Engineer: The target is the sulfurtransferase-like selenium metabolism protein YedF from Limosilactobacillus.

Target sequence: MKTVNAMGKACPVPVILTRKALRDNDNVTTLVSEKIATENIEKMANQLGYKSTIKQLGAHKYSIVVKKQSSSHPNVERNEVMMTSADNSQDDQQRIENATVNTIRLSEGYIVVLDSDEIGHGDSILGKQLAKSFISSLTEQDVLPEYILMFNSGVKLAVKDTDTVEDLLALEKMGVHVLECGICVNYFELKGQLGVGSITNMFRITELMRTSQRVVKP

Starting minibinder: QRSRDDDELEREFFRELNRMLDRFFDNHNFDFDDFDDDGGSSGSSADFRILIKMYRRMQRRFLRRLRRRQ

Analyst: Every structure and binding outcome here is a computed prediction rather than a measurement.

Engineer: Phe32, in the binder's loop, rests against target Lys20. What's the binding verdict on Phe32 to Leu?

Analyst: No real change is predicted, so the starting design stays. Leucine keeps the contact with target Lys20 and adds target Leu17, suggesting that a nonpolar side chain can serve here without an aromatic ring.

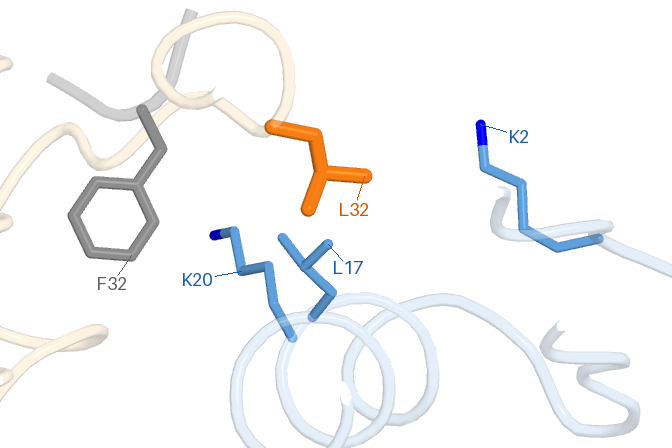
Phe32 to Leu, with the old side chain gray, the new one orange, and target Lys2, Leu17 and Lys20 blue. In every panel, a dashed line is a polar contact in that particular model; the discussion ignores those that don't recur across predictions.

Engineer: Take Arg23 to Glu in the binder's first helix, with Phe30 to Gln and Asp37 to Pro in its loop. None of the original residues steadily touches the target. Predict the consequence for engagement.

Analyst: Probably no change in modelled engagement, and the replacements are dropped. The new residues make no lasting contact either, which may be why even a charge reversal and a rigid proline are tolerated.

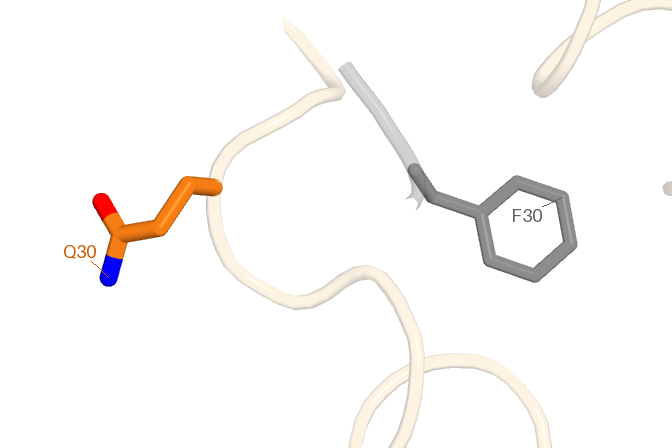
Phe30 to Gln, with no target residue near enough to show.

Engineer: Asp47, in the binder's second helix, has no steady partner on the target. Tell me what Asp47 to Thr does to affinity.

Analyst: It leaves predicted affinity about the same, so Asp47 stays. Threonine also finds no partner, and the negative charge seems dispensable in this design.

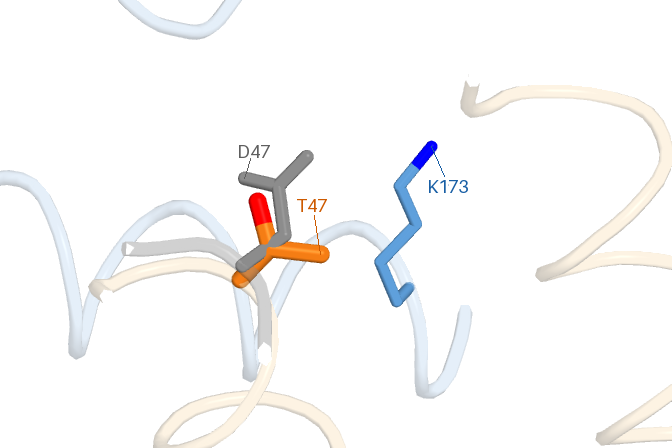
Asp47 to Thr, near target Lys173.

Engineer: Does Asn27 to Trp in the first helix, with Tyr55 to Phe and Arg61 to Thr in the second, weaken or strengthen the binder's grip? Only Tyr55 has a steady contact, with target Pro12.

Analyst: It weakens the predicted grip, so the starting design stands. Trp27 reaches target Lys173, Phe55 lies against target Cys11 and Pro12, and Thr61 stays unengaged. The added contacts don't explain the loss, and no single replacement can be blamed.

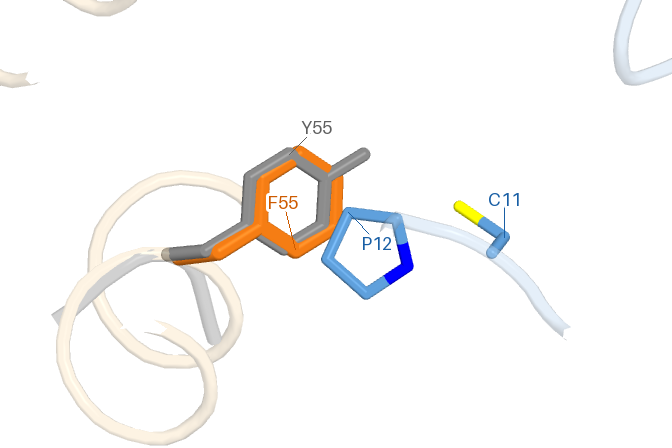
Tyr55 to Phe, beside target Cys11 and Pro12.

Engineer: Phe48, in the binder's second helix, sits against target Val13 and Ile16. Phe48 to Met: good idea or bad idea for binding?

Analyst: Good idea: predicted affinity rises, and this becomes the best design so far. Methionine keeps both contacts and extends to target Leu17. Binder Ile52 also gains target Val13, while binder Phe35 leaves target Leu17. A flexible nonpolar chain probably follows this hydrophobic helix surface better than a rigid ring does.

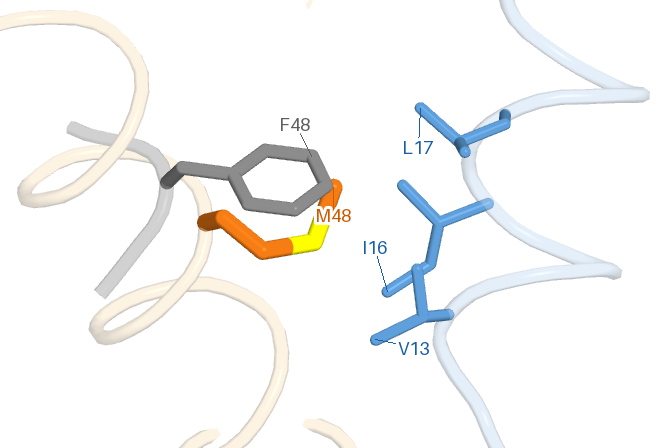
Phe48 to Met, with target Val13, Ile16 and Leu17.

Engineer: In the binder's first helix, Glu10 forms a salt bridge with target Lys43, Leu17 grazes target Val15, and Asp26 pairs with target Arg23. What's the verdict on Glu10 to Lys, Leu17 to Thr and Asp26 to Glu?

Analyst: Unfavorable: weaker predicted binding, so none is kept. Lys10 and Thr17 make no steady contact, and Glu26 only brushes target Arg23. The binder shifts, gaining some contacts elsewhere but losing the bridge from its Asp22 to target Arg23. Broken salt bridges and a positive charge near target Lys43 are plausible causes, though the replacements can't be separated.

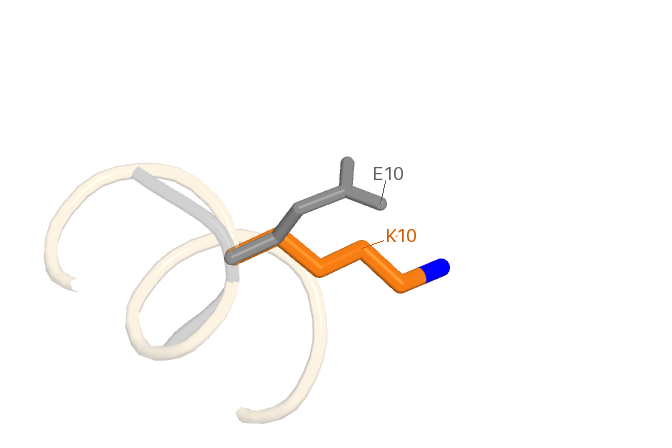
Glu10 to Lys, with no target residue close enough to draw.

Engineer: Binder Arg11 and Glu16, in the first helix, skim target Gln47 and Asp142 respectively, and loop residue His28 leans on target Lys173. Predict the consequence of Arg11 to Tyr, Glu16 to Asp and His28 to Leu.

Analyst: Engagement is expected to stay about level, so Met48 remains the only replacement carried forward. Tyr11 settles against target Gln47, while Asp16 and Leu28 have no stable contacts. The binder moves, losing some packing on target Met174 and the bridge from its Asp47 to target Lys173. The gain may offset these losses.

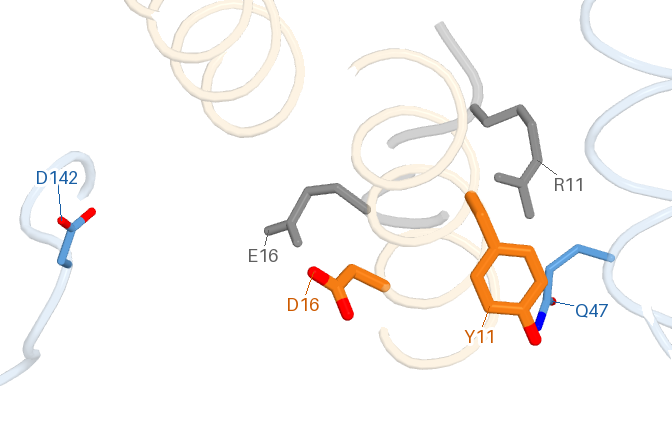
Arg11 to Tyr and Glu16 to Asp, with target Gln47 and Asp142.

Engineer: Asp7, early in the binder's first helix, makes no lasting target contact. Tell me what Asp7 to Arg does to affinity.

Analyst: Computed affinity is essentially unchanged, and Asp7 stays. Arginine finds no partner either, although the binder shifts and its Met54 leaves target Thr139. This position seems to accept either charge.

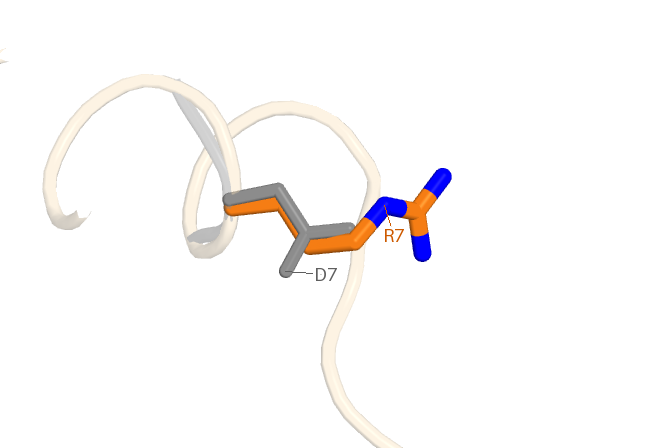
Asp7 to Arg, with no target residue in drawing range.

Engineer: Binder Asn18, in the first helix, hydrogen-bonds to the backbone of target Met44 and touches target Leu48. Binder Phe32 now meets target Lys2, Leu17 and Lys20, and Ile50, in the second helix, meets target Leu169, Ala170 and Lys173. Do Asn18 to Ile, Phe32 to Tyr and Ile50 to Val weaken or strengthen the grip?

Analyst: They strengthen the predicted grip, and all three join Met48 in the best design so far. Ile18 trades the hydrogen bond for packing against target Met44, Gln47 and Leu48. Tyr32 retains target Lys2 and Lys20, and Val50 covers target Ala170, Lys173 and Met174. As the binder repositions, its Leu21 reaches target Ile16, and its Lys53 switches salt bridges from target Glu166 to Glu140. A better nonpolar fit may contribute, but the credit belongs to the combination.

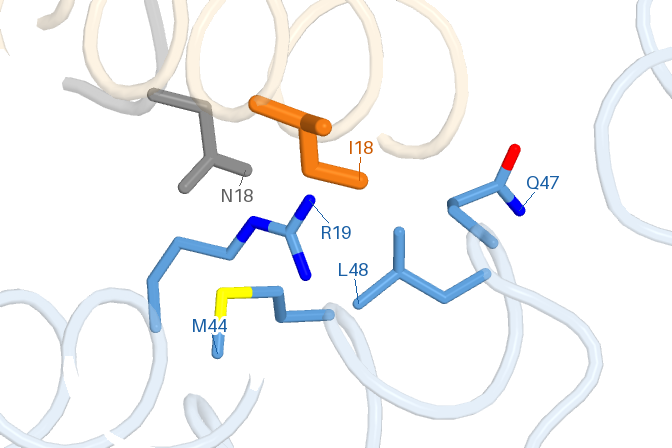
Asn18 to Ile, among target Arg19, Met44, Gln47 and Leu48.

Engineer: What's the verdict on Ile18 to Thr, Asn27 to Arg and Asp31 to Ala? Binder Ile18 touches target Met44, Gln47 and Leu48, while Asn27 and the loop's Asp31 have no steady partners.

Analyst: Indifferent: no real change in predicted binding, and the set is dropped. Thr18 touches target Arg19 and Leu48, and the other two remain unengaged. Threonine branches near the backbone as isoleucine does, so shape may matter more here than being fully nonpolar.

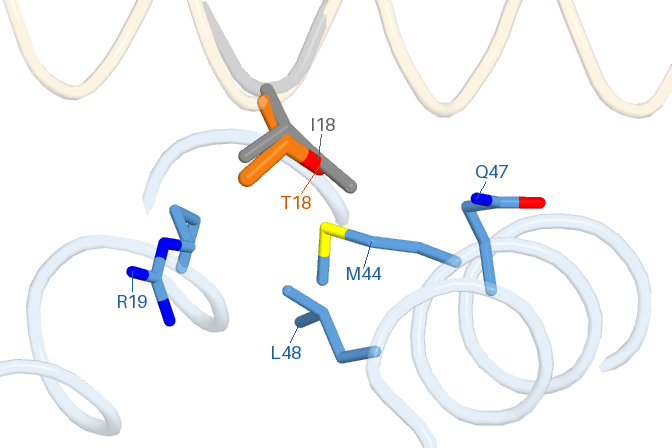
Ile18 to Thr, among target Arg19, Met44, Gln47 and Leu48.

Engineer: His28, in the binder's loop, rests on target Lys173. Predict the consequence of His28 to Phe.

Analyst: Probably weaker engagement, by the prediction, so His28 stays. Phenylalanine touches the same lysine, leaving the loss unexplained by contacts. Leucine was tolerated in an earlier combination, so the trouble may be the larger ring more than the absence of histidine.

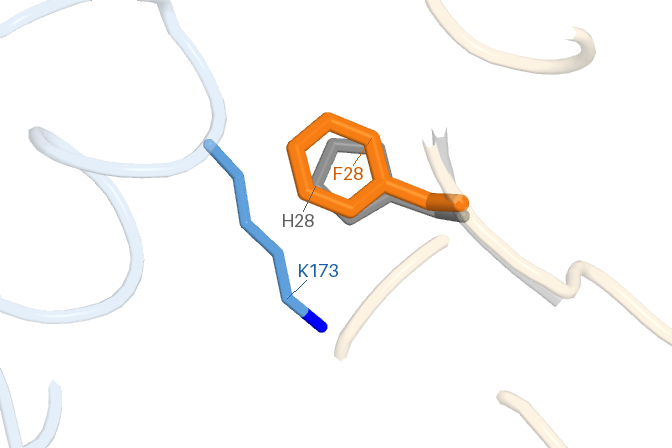
His28 to Phe, beside target Lys173.

Engineer: Phe14, in the binder's first helix, lies against target Asn40, Lys43 and Met44. Tell me what Phe14 to Tyr does to affinity.

Analyst: It leaves modelled affinity about where it is, and Phe14 stays. Tyrosine hydrogen-bonds to target Asn40 and contacts target Lys43, Met44 and Gln47. The new bond may only repay the cost of taking the hydroxyl out of water.

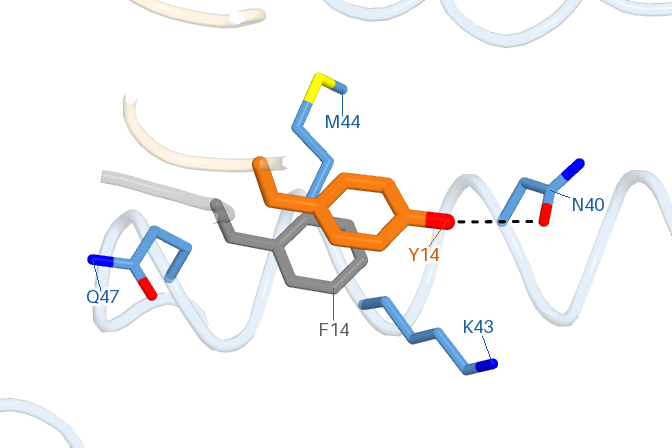
Phe14 to Tyr, with target Asn40, Lys43, Met44 and Gln47.

Engineer: Along that binder helix, Arg11 touches target Gln47, Ile18 covers target Met44, Gln47 and Leu48, and Asp22 bridges target Arg19 and Arg23. Do Arg11 to His, Ile18 to Val and Asp22 to Gln weaken or strengthen the grip?

Analyst: They weaken the computed grip and are discarded. His11 hydrogen-bonds to target Gln47, but Val18 misses target Met44, neutral Gln22 only grazes the arginines, and the binder shifts. Since the Thr18 design also lost Met44 without a penalty, the missing salt bridges are the likelier cause, though that is not isolated.

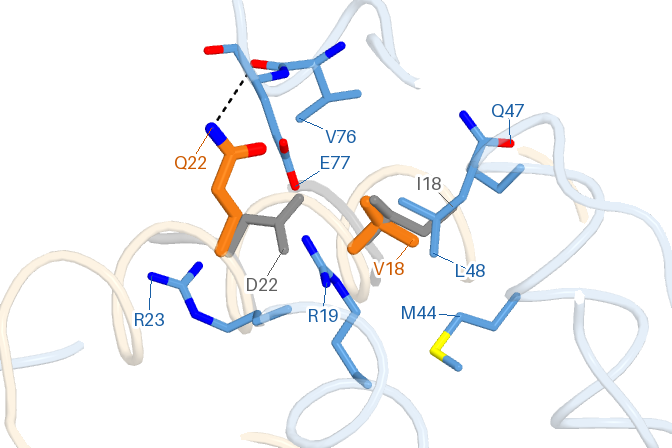
Ile18 to Val and Asp22 to Gln, with target residues including Arg19, Arg23, Met44, Gln47 and Leu48.

Engineer: Back to binder His28, against target Lys173. His28 to Tyr: good idea or bad idea?

Analyst: Bad idea: predicted binding drops, so histidine stays. Tyrosine still meets target Lys173, while binder Arg61 loses its hydrogen bond to the backbone of target Asp142. Together with the phenylalanine result, this suggests that a six-membered ring suits the position poorly, with or without a hydroxyl.

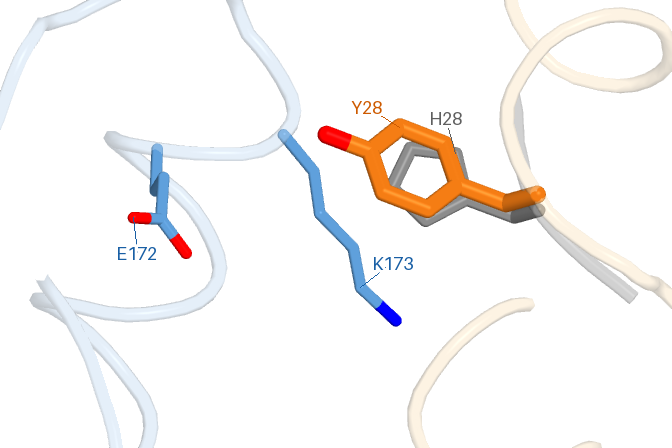
His28 to Tyr, near target Glu172 and Lys173.

Engineer: In the binder's second helix, Tyr55 touches target Pro12, Arg57 lies along target Gln141, Asp142 and Leu144, and both Arg57 and Arg61 hydrogen-bond to the backbone of target Asp142. What's the verdict on Tyr55 to Ser, Arg57 to Gln and Arg61 to Gln?

Analyst: Unfavorable: binding is predicted to weaken, and none is adopted. Ser55 still touches target Pro12, but neither glutamine holds a contact, and the binder moves. This acidic target loop probably favors arginine's reach and charge, although losing the tyrosine ring could also matter.

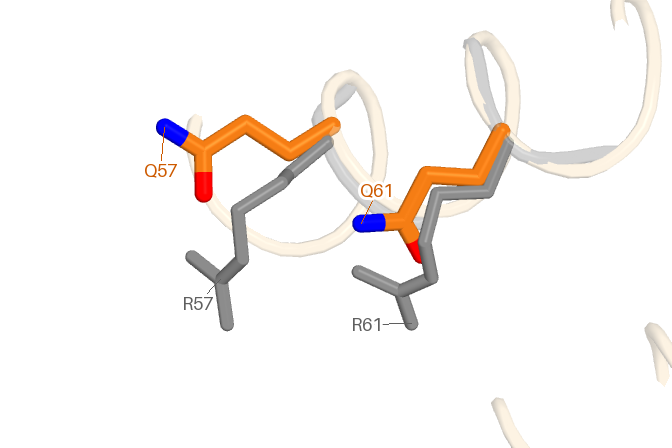
Arg57 to Gln and Arg61 to Gln, with no target residue near enough to show.

Engineer: Binder Arg15, in the first helix, touches target Gln47. In the second, Ala46 has no steady contact and Tyr55 rests on target Pro12. Predict the consequence of Arg15 to Ala, Ala46 to Thr and Tyr55 to Lys.

Analyst: Weaker engagement is expected, so the best design so far stands. Ala15 and Lys55 keep the same partners, and Thr46 skims target Lys173. The binder shifts, and its Arg11, Val50 and Arg61 each lose an interaction. Alanine offers less surface, and lysine may cover a proline less well than a flat ring, but either explanation is tentative.

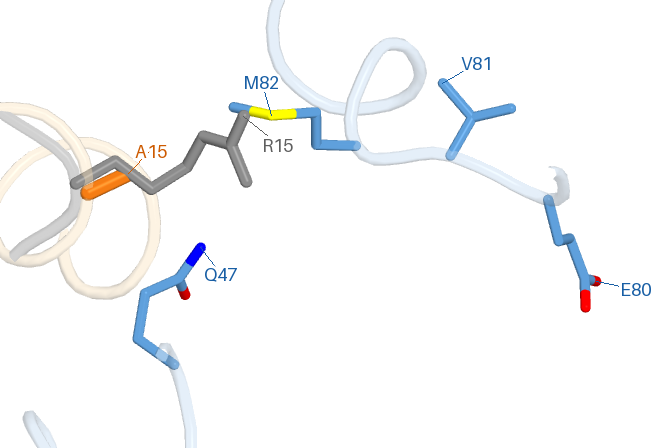
Arg15 to Ala, with target Gln47, Glu80, Val81 and Met82.

Engineer: Which design comes out best overall?

Analyst: The one carrying Phe48 to Met, Asn18 to Ile, Phe32 to Tyr and Ile50 to Val. It is predicted to bind better than the start, and its interface is modelled with confidence.

Final sequence: QRSRDDDELEREFFRELIRMLDRFFDNHNFDYDDFDDDGGSSGSSADMRVLIKMYRRMQRRFLRRLRRRQ

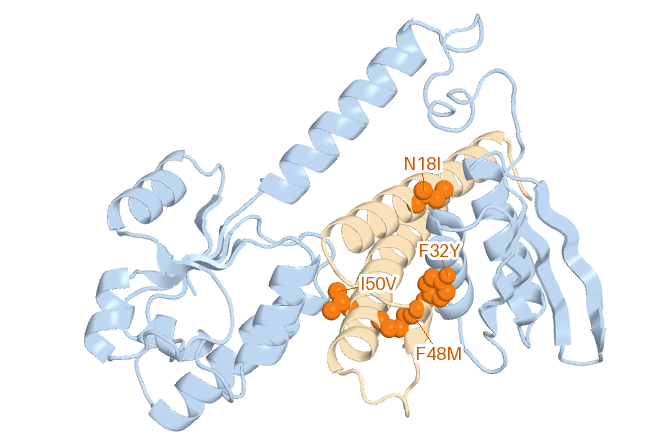
The final complex, with the target pale blue, the binder pale orange, and side chains that differ from the start as orange spheres.

Engineer: What does this target want from a binder?

Analyst: The predictions favor nonpolar packing bordered by complementary charges. Flexible Met48 against target Val13, Ile16 and Leu17 is the one gain traced to a single replacement. The target patch around Met44 takes an aromatic residue at binder position 14, either Phe or Tyr, and a branched one at 18. Ile18, Tyr32 and Val50 are favored as a group, with Val50 and binder Met54 meeting target Met174.

For charge, the predictions favor acidic binder residues at 10, 22 and 26, facing target Lys43, Arg19 and Arg23, and binder arginines at 57, 60, 61 and 64 around target Asp142. That advice rests on contacts and combined replacements, as does keeping binder Tyr55 against target Pro12.

They disfavor Phe or Tyr at binder position 28, and combinations that remove the acids at 10 or 22 or the arginines at 57 and 61. Changing only residues without steady contacts makes little difference, and an extra contact alone does not ensure stronger predicted binding.